# Side-chain substitutions in an antibody against a helix-turn-helix protein

The target was a DNA-binding helix-turn-helix (HTH) domain-containing protein from Alphaproteobacteria, possibly just one domain of it.

Target sequence: MPEQQALTPSNTGLPPSSATSQTVEALRRILVGHTIADVERHLILDTLTYCLGNRTHAARILGISIRTLRNKLNEYMEAGFPVPEPGQKPALAA

The site comprised a helical surface and an adjoining loop, and the binder was an antibody Fv.

Starting design: VH: QVQLVQSGAEVKKPGASVKVSCKASGYTFTKYSIHWVRQAPGQGLEWMGYIAPANGYTKYNEKFKGKATMTSDTSASTAYMELSSLRSDDTAVYYCARLWFMDDETEAYWGQGTTVTVSS VL: DIVMTQSPSTLSASVGDRVTITCKASQSIEDELAWYQQKPGKAPKLLISDASTLLSGVPSRFSGSGSGTEFTLTISSLQPDDFATYFCQQYERTPWTFGQGTKLEIK

Structure prediction before any mutation:
């Protein structure tokens, strides 16, 4: 798996897998106590925001099909979570 | 089964406001959003926005911001839409609808419509 | 906003005819398109979602096709109950938008 090449090397010259393990472990620890559904929703919506609403790009980053992403976004919309859309203007403060 | 029953027809003068109700039954009210759609006489359909009763989140078609206010009362399983500063071109039938577009579970339920007539 | 344009605006046909109604989107909506039937004084009734998926209870003489920007609704053998106005609707992004409608009239 080429995942180690996507990771930021440490300033100490540590091997990429060592820096990856420390970073991943830290992230996993702060997720403890959250439901999988909540973590998934925040990750999906944050990734879509990062992609400026581009669903194809977000699905590629998330490693899921575009159809799976569409179904989850529709579910989030129905539950009252804002879903980023391409070209949508942010709400202006009154 | 699933049913959306709207309040009755309204006749209003310009400058007044109106509040249309949409009472839902046959499902868990907080599970699905309620969409509002208008149809002017002899015209097509216009999506006005939706409210998610689970948390009160609303999204409006920009065309209707400042005209329409959507609310819900979960204890009464009822959605509301208020139209302010009515003008004659607000004359239309207003529908509430539960519109769920999922690959395997698409469903659509529409209220019977509420005719709002604005005349001088 | 995505503009949905239907053609024709009015269609006259006889019982037994095959009819086709076209809907064009101003930009790609993939397959996130619905077709509705509406009779005078009634709310719209959803016939088709995802461009081609018939809802339960909709007669098989109705079919939908297309993707991207061009879509069609076909009624293979027109019945008396089918004389109505038909709308397409995209739900790819908000605001959700409808075509202007096609009135199907008895010849």
């Amino acid at each position: 798996m080429p995942e180690q090449q996507a990771l930021t090397p440490s300033n100490t010259g540590l091997p990429p897998s060592s820096a990856t393990s420390q970073t991943v472990e830290a992230l996993r620890r702060i997720l403890v106590g959250h439901t999988i559904a909540d973590v998934e929703r925040h990750l999906i919506l944050d990734t879509l925001t990062y992609c400026l609403g581009n669903r194809t790009h977000a699905a590629r980053i998330l490693g899921i099909s575009i159809r799976t992403l569409r179904n989850k976004l529709n579910e989030y919309m129905e539950a009252g979570f804002p879903v980023p859309e391409p070209g949508q203007k942010p709400a202006l403060a009154a | 089964q699933v049913q959306l029953v709207q309040s009755g027809a309204e006749v209003k003068k310009p400058g007044a406001s109106v509040k249309v109700s949409c009472k839902a039954s046959g499902y868990t009210f907080t599970k699905y959003s309620i969409h509002w759609v208008r149809q002017a006489p002899g015209q097509g359909l216009e999506w006005m926005g939706y409210i998610a009763p689970a948390n009160g989140y609303t999204k409006y078609n920009e065309k209707f911001k400042g005209k329409a206010t959507m609310t819900s009362d979960t204890s009464a399983s009822t959605a509301y839409m208020e139209l302010s500063s009515l003008r004659s071109d607000d004359t239309a039938v207003y529908y509430c609808a539960r519109l769920w577009f999922m690959d395997d579970e698409t469903e659509a339920y529409w209220g019977q419509g509420t005719t709002v007539t604005v005349s001088s | 906003d995505i503009v949905m344009t239907q053609s024709p605006s009015t269609l006259s046909a006889s019982v037994g005819d095959r009819v086709t109604i076209t809907c064009k989107a101003s930009q790609s909506i993939e397959d996130e398109l619905a077709w509705y039937q509406q009779k005078p004084g009634k709310a719209p009734k959803l016939l088709i979602s995802d461009a081609s998926t018939l809802l339960s209870g909709v007669p098989s003489r109705f079919s939908g096709s297309g993707s991207g920007t061009e879509f069609t609704l076909t009624i293979s053998s027109l019945q008396p109950d089918d004389f109505a106005t038909y709308f397409c609707q995209q739900y790819e992004r908000t605001p959700w938008t409808f075509g202007q409608g096609t009135k199907l009239e008895i010849k």

The target's helices presented basic R55, R67 and R70, polar N71 and N74, and hydrophobic M77 between acidic E75 and E78. Its loop contributed G80, P82, E85 and P86. Antibody residues are labelled heavy or light and numbered sequentially along each chain. All structures and binding effects here were inferred by computation, not measured.

## 1. Heavy position 103

Substituting D to T at heavy position 103 was predicted to be beneficial. The aspartate had formed a salt bridge with target R67 and hydrogen-bonded to target N71. Threonine gave up the bridge but still lay against R67, and it added a backbone hydrogen bond to N71, which may have outweighed the lost charge. This became the working design.

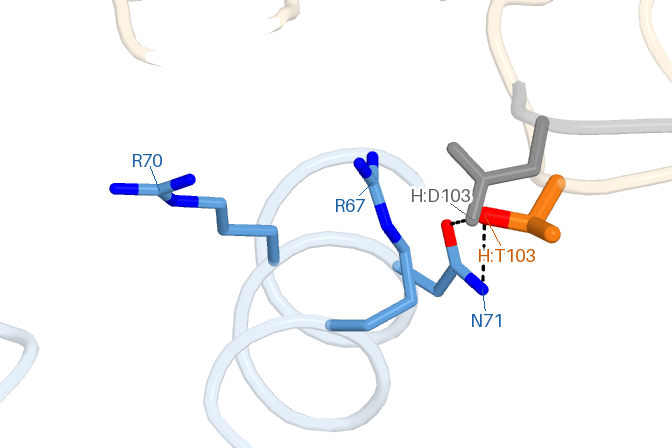
Heavy D (gray) to T (orange) at position 103, with target R67, R70 and N71 in blue. These views use one predicted model apiece and draw its polar contacts as dashes; the discussion ignores those that don't recur across predictions.

## 2. Heavy position 57

With Y to A at heavy position 57, the design scored far below the working design. The tyrosine had covered target G80 and P82, and without it the complex could not be modelled reliably. Glycine and proline offer a good resting surface for an aromatic ring, one that a methyl group probably could not span.

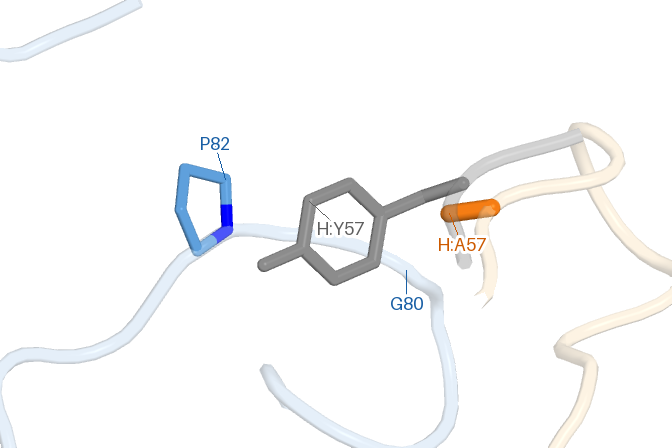
Heavy Y to A at position 57, beside target G80 and P82.

## 3. Heavy position 102

The substitution of M to T at heavy position 102 was predicted to be neutral. Methionine had rested against target N71, while threonine touched both N71 and N74. The added contact brought no evident advantage, and methionine stayed.

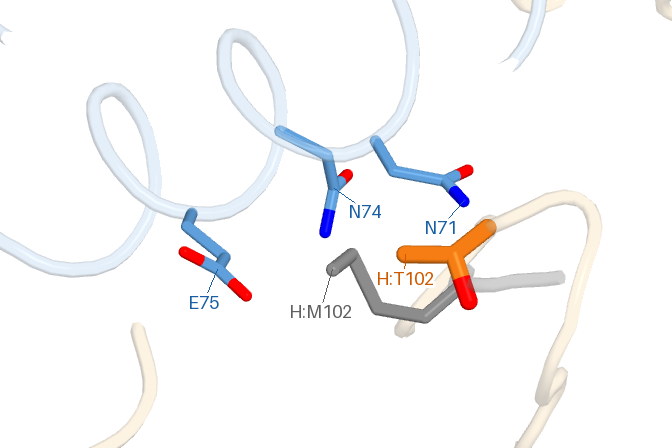
Heavy M to T at position 102, with target N71, N74 and E75.

## 4. Light position 96

After W to V at light position 96, predicted affinity decreased sharply. Tryptophan had leaned on target M77, and the valine design yielded no dependable binding geometry. The short, branched side chain may have left too much space unfilled.

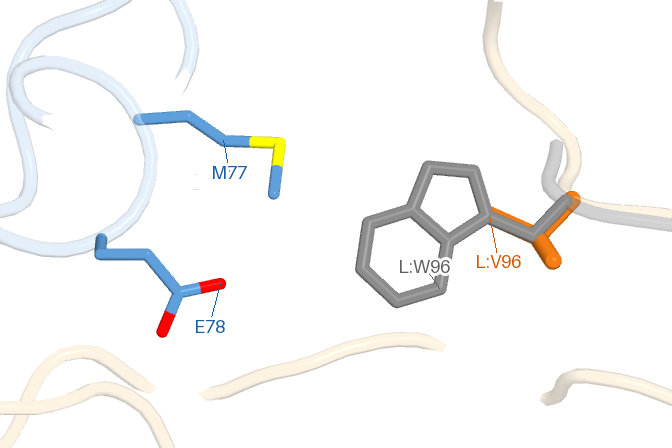
Light W to V at position 96, overlaid on the earlier pose near target M77 and E78.

## 5. Heavy position 102

A design carrying M to R at heavy position 102 scored about level with the working design. Arginine preserved the contact with target N71 and added a salt bridge to target E75. The cost of desolvating and ordering the charges may have cancelled their attraction, and the substitution was not kept.

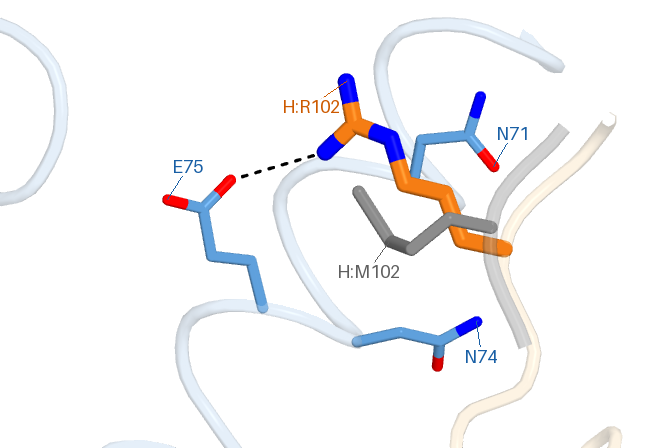
Heavy M to R at position 102, near target N71, N74 and E75.

## 6. Light position 96

Changing W to K at light position 96 left predicted affinity essentially unchanged. Unlike tryptophan against target M77, lysine found no lasting partner. The heavy K59 bridge to target E85 and a light E92 backbone hydrogen bond to target R55 also disappeared. The contacts did not explain this tolerance, though the contrast with valine suggested that length mattered more than aromaticity. The working design stood.

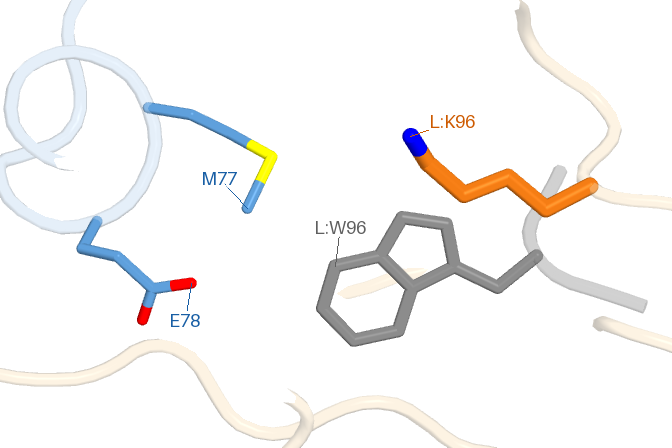
Light W to K at position 96, with target M77 and E78.

## 7. Heavy position 33

At heavy position 33, S to M was predicted to be deleterious. Methionine retained the backbone hydrogen bond to target E78 and reached target M77, but lacked serine's bond to the E78 backbone. Elsewhere, heavy H35, heavy K59 and light W96 lost their respective contacts with target E78, E85 and M77, suggesting that the bulk displaced its neighbours.

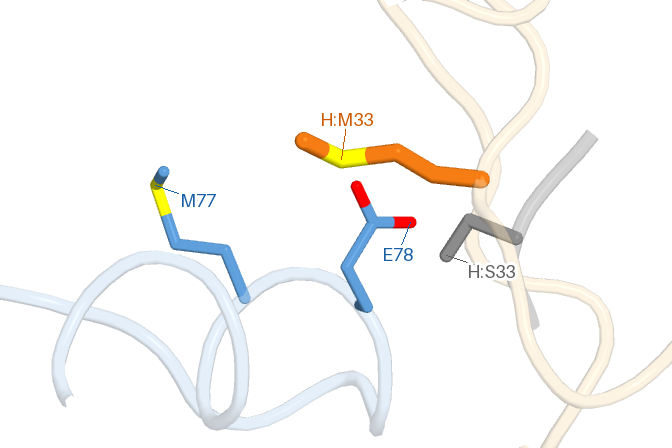
Heavy S to M at position 33, beside target M77 and E78.

## 8. Heavy position 33

The design with S to K at heavy position 33 scored far below the working design. Serine had fitted closely against target E78, whereas lysine gave no trustworthy model of the complex. Although its charge complemented the glutamate, there was probably too little room for it.

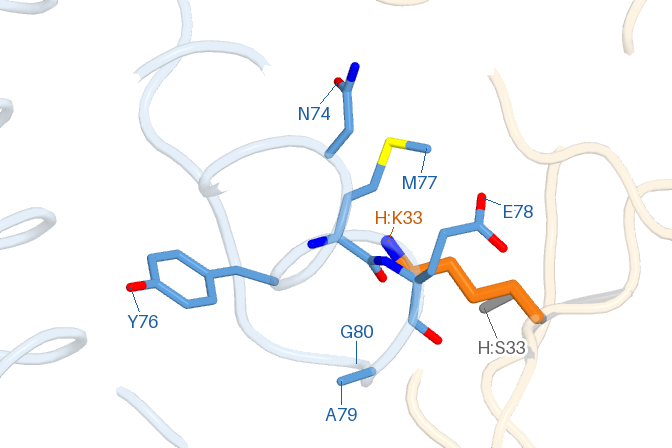
Heavy S to K at position 33, overlaid on the earlier pose near target M77, E78 and A79.

## 9. Heavy position 50 and light position 50

Together, Y to T at heavy position 50 and D to R at light position 50 decreased predicted affinity. Threonine lost the tyrosine's contact with target M77. Arginine replaced a salt bridge to target R67 with a positive charge close to that same residue. Either lost packing or repulsion could have been responsible, as neither substitution was tested alone.

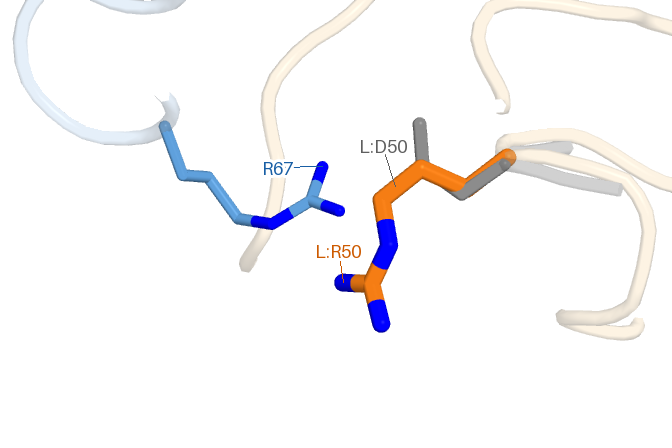
Light D to R at position 50, next to target R67.

## 10. Heavy position 59

Substituting K to S at heavy position 59 was predicted to be strongly deleterious. Lysine had paired with target E85, and with short, uncharged serine the antibody's placement became uncertain. That salt bridge had also vanished harmlessly in design 6, so its loss was probably not the whole explanation.

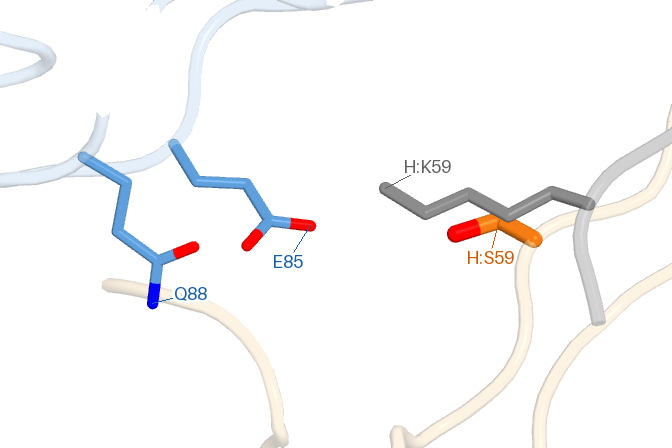
Heavy K to S at position 59, with target E85 and Q88.

## 11. Heavy position 33

With S to A at heavy position 33, predicted affinity increased. Alanine still nestled against target E78 and bonded to it through the backbone, surrendering only the hydroxyl's hydrogen bond. Alongside the methionine and lysine results, this suggested that small size mattered more here than polarity. Alanine joined heavy T103 in the working design.

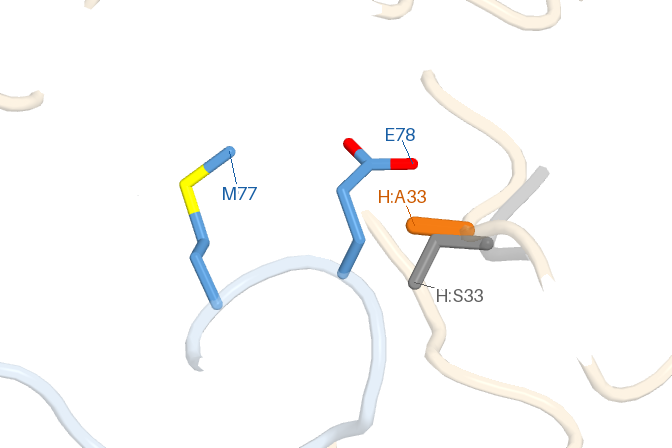
Heavy S to A at position 33, near target M77 and E78.

## 12. Heavy position 102

The M to G substitution at heavy position 102 was predicted to be neutral and was not retained. Glycine only grazed target N71 and N74, and heavy H35 lost its bond to target E78. New contacts, including heavy W100 with target N74 and heavy T103's backbone with target R67, may have compensated. The side chain at this position appeared dispensable.

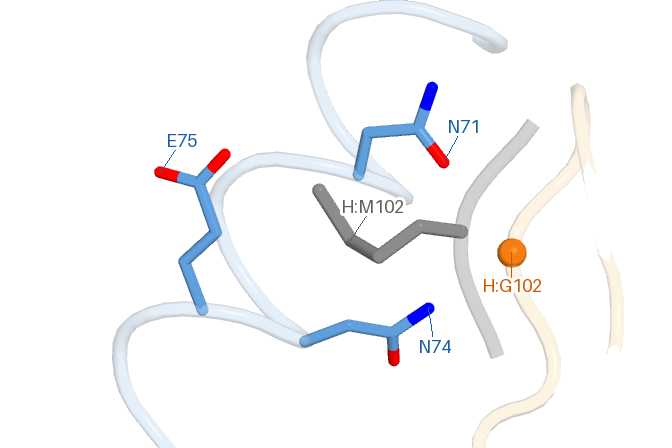
Heavy M to G at position 102, with target N71, N74 and E75.

## 13. Heavy position 57

Changing Y to S at heavy position 57 caused a large decrease in predicted affinity. With the ring gone from target G80 and P82, no reliable bound arrangement emerged. Serine fared like alanine despite its hydroxyl, again pointing to tyrosine's broad surface.

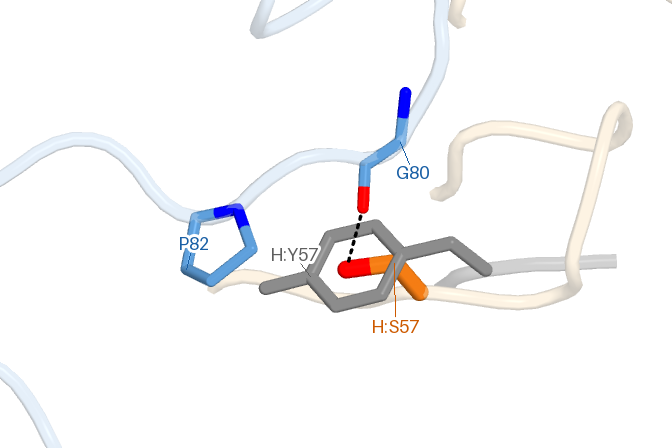
Heavy Y to S at position 57, beside target G80 and P82.

## 14. Heavy position 55

A design with N to Q at heavy position 55 scored below the working design. Asparagine had touched target G80 and hydrogen-bonded to its backbone. Glutamine instead bonded to the backbone of target A79 and lay against F81. Its extra methylene apparently carried the amide to a less suitable spot.

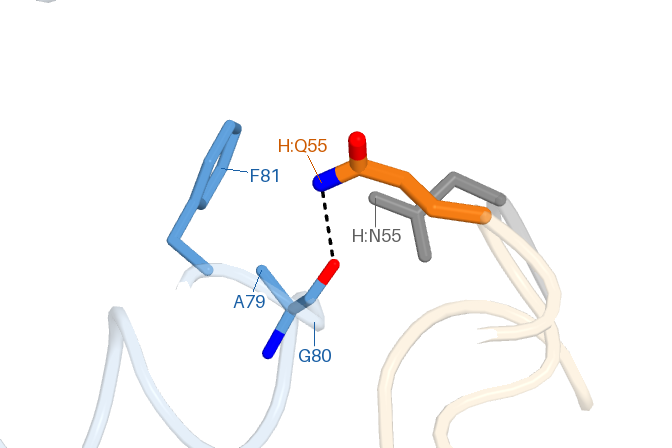
Heavy N to Q at position 55, with target A79, G80 and F81.

## 15. Heavy position 57 and light position 32

Combining Y to D at heavy position 57 with E to M at light position 32 was predicted to be highly deleterious. The pair removed both the ring over target G80 and P82 and the charge paired with target R70, leaving the binding mode unresolved. Given the other heavy Y57 designs, losing the ring might have sufficed, so the light substitution's share remained unknown.

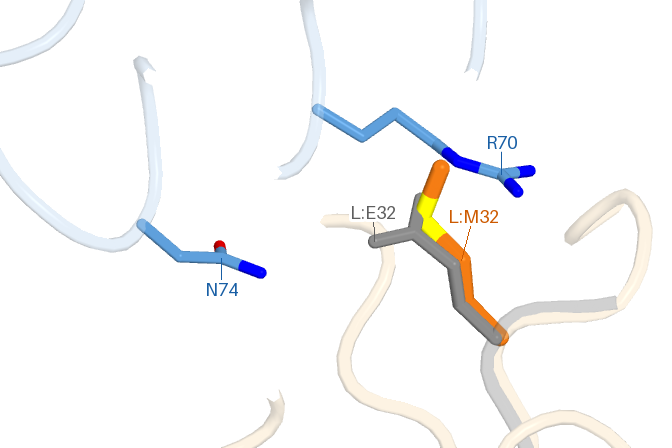
Light E to M at position 32, overlaid on the earlier pose near target R70 and N74.

## 16. Heavy position 100 and light position 96

The design pairing W to T at heavy position 100 with W to R at light position 96 scored above the working design. Heavy W100 had lain across target E75 and E78, while threonine touched E78 and hydrogen-bonded to it. Light R96 only brushed target N74 and M77, where tryptophan had pressed against M77.

Heavy Y32, A54 and M102 gained contacts with target E78, A79 and N74, respectively. Meanwhile, target E78 lost its heavy A33 packing and heavy H35 bond, and light D31 lost its bridge to target R67. A compact hydrogen-bond donor plausibly suited E78, but neither substitution could be credited alone. Both were carried forward.

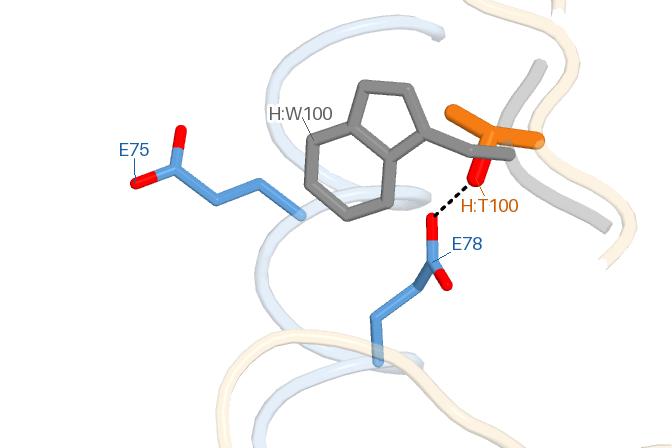
Heavy W to T at position 100, beside target E75 and E78.

## 17. Heavy position 52

After A to V at heavy position 52, predicted affinity decreased steeply. Alanine had skimmed target M77 through G80. Valine pressed onto G80, while heavy A54 and N55 lost their packing against target A79 and G80, suggesting crowding. New light-chain contacts with target T56 and R67 did not make up the difference.

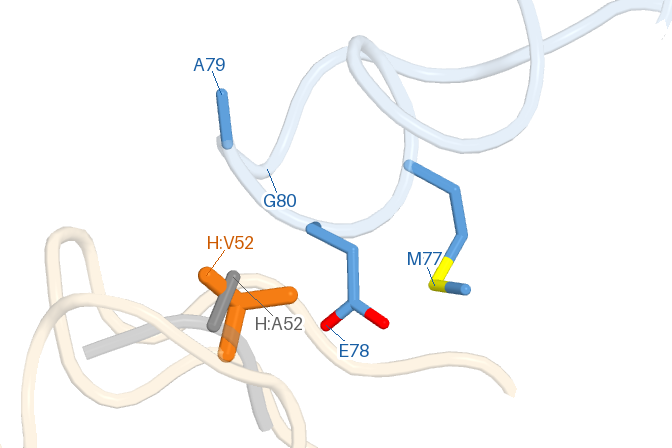
Heavy A to V at position 52, with target M77, E78, A79 and G80.

## The final design and what the target favored

Design 16 was the best overall and scored far above the start, with a confidently predicted interface. It carried heavy A33, T100 and T103 and light R96.

Final design: VH: QVQLVQSGAEVKKPGASVKVSCKASGYTFTKYAIHWVRQAPGQGLEWMGYIAPANGYTKYNEKFKGKATMTSDTSASTAYMELSSLRSDDTAVYYCARLTFMTDETEAYWGQGTTVTVSS VL: DIVMTQSPSTLSASVGDRVTITCKASQSIEDELAWYQQKPGKAPKLLISDASTLLSGVPSRFSGSGSGTEFTLTISSLQPDDFATYFCQQYERTPRTFGQGTKLEIK

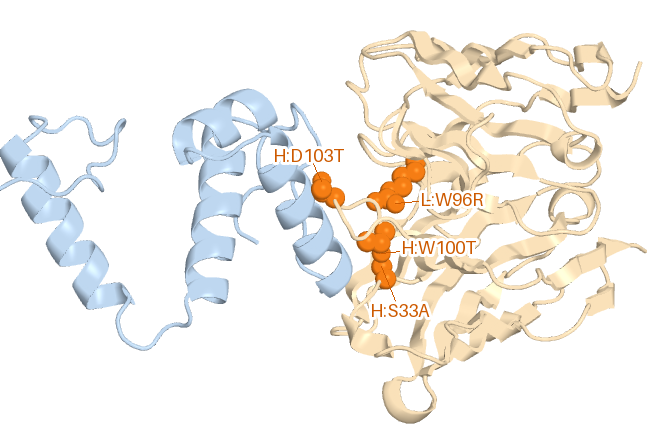
The final complex, with the target pale blue, the binder pale orange and side chains that differ from the start as orange spheres.

Along the target's loop, the predictions favored an aromatic ring at heavy 57 over G80 and P82, a short amide at heavy 55 and lysine at heavy 59 near E85, which light T94 also held. Along the helix, they favored alanine at heavy 33 beside target E78, threonine at heavy 103 bonding to target N71, and heavy T100 together with light R96. Heavy Y50 covered target M77, and acidic light E30, D31 and E32 surrounded target R70, although their individual contributions were not isolated. Heavy 102 tolerated varied chemistry.

The predictions argued against added bulk at heavy 33 or 52, small replacements at heavy 57, heavy 59 or light 96 and, more tentatively, a positive charge facing target R67.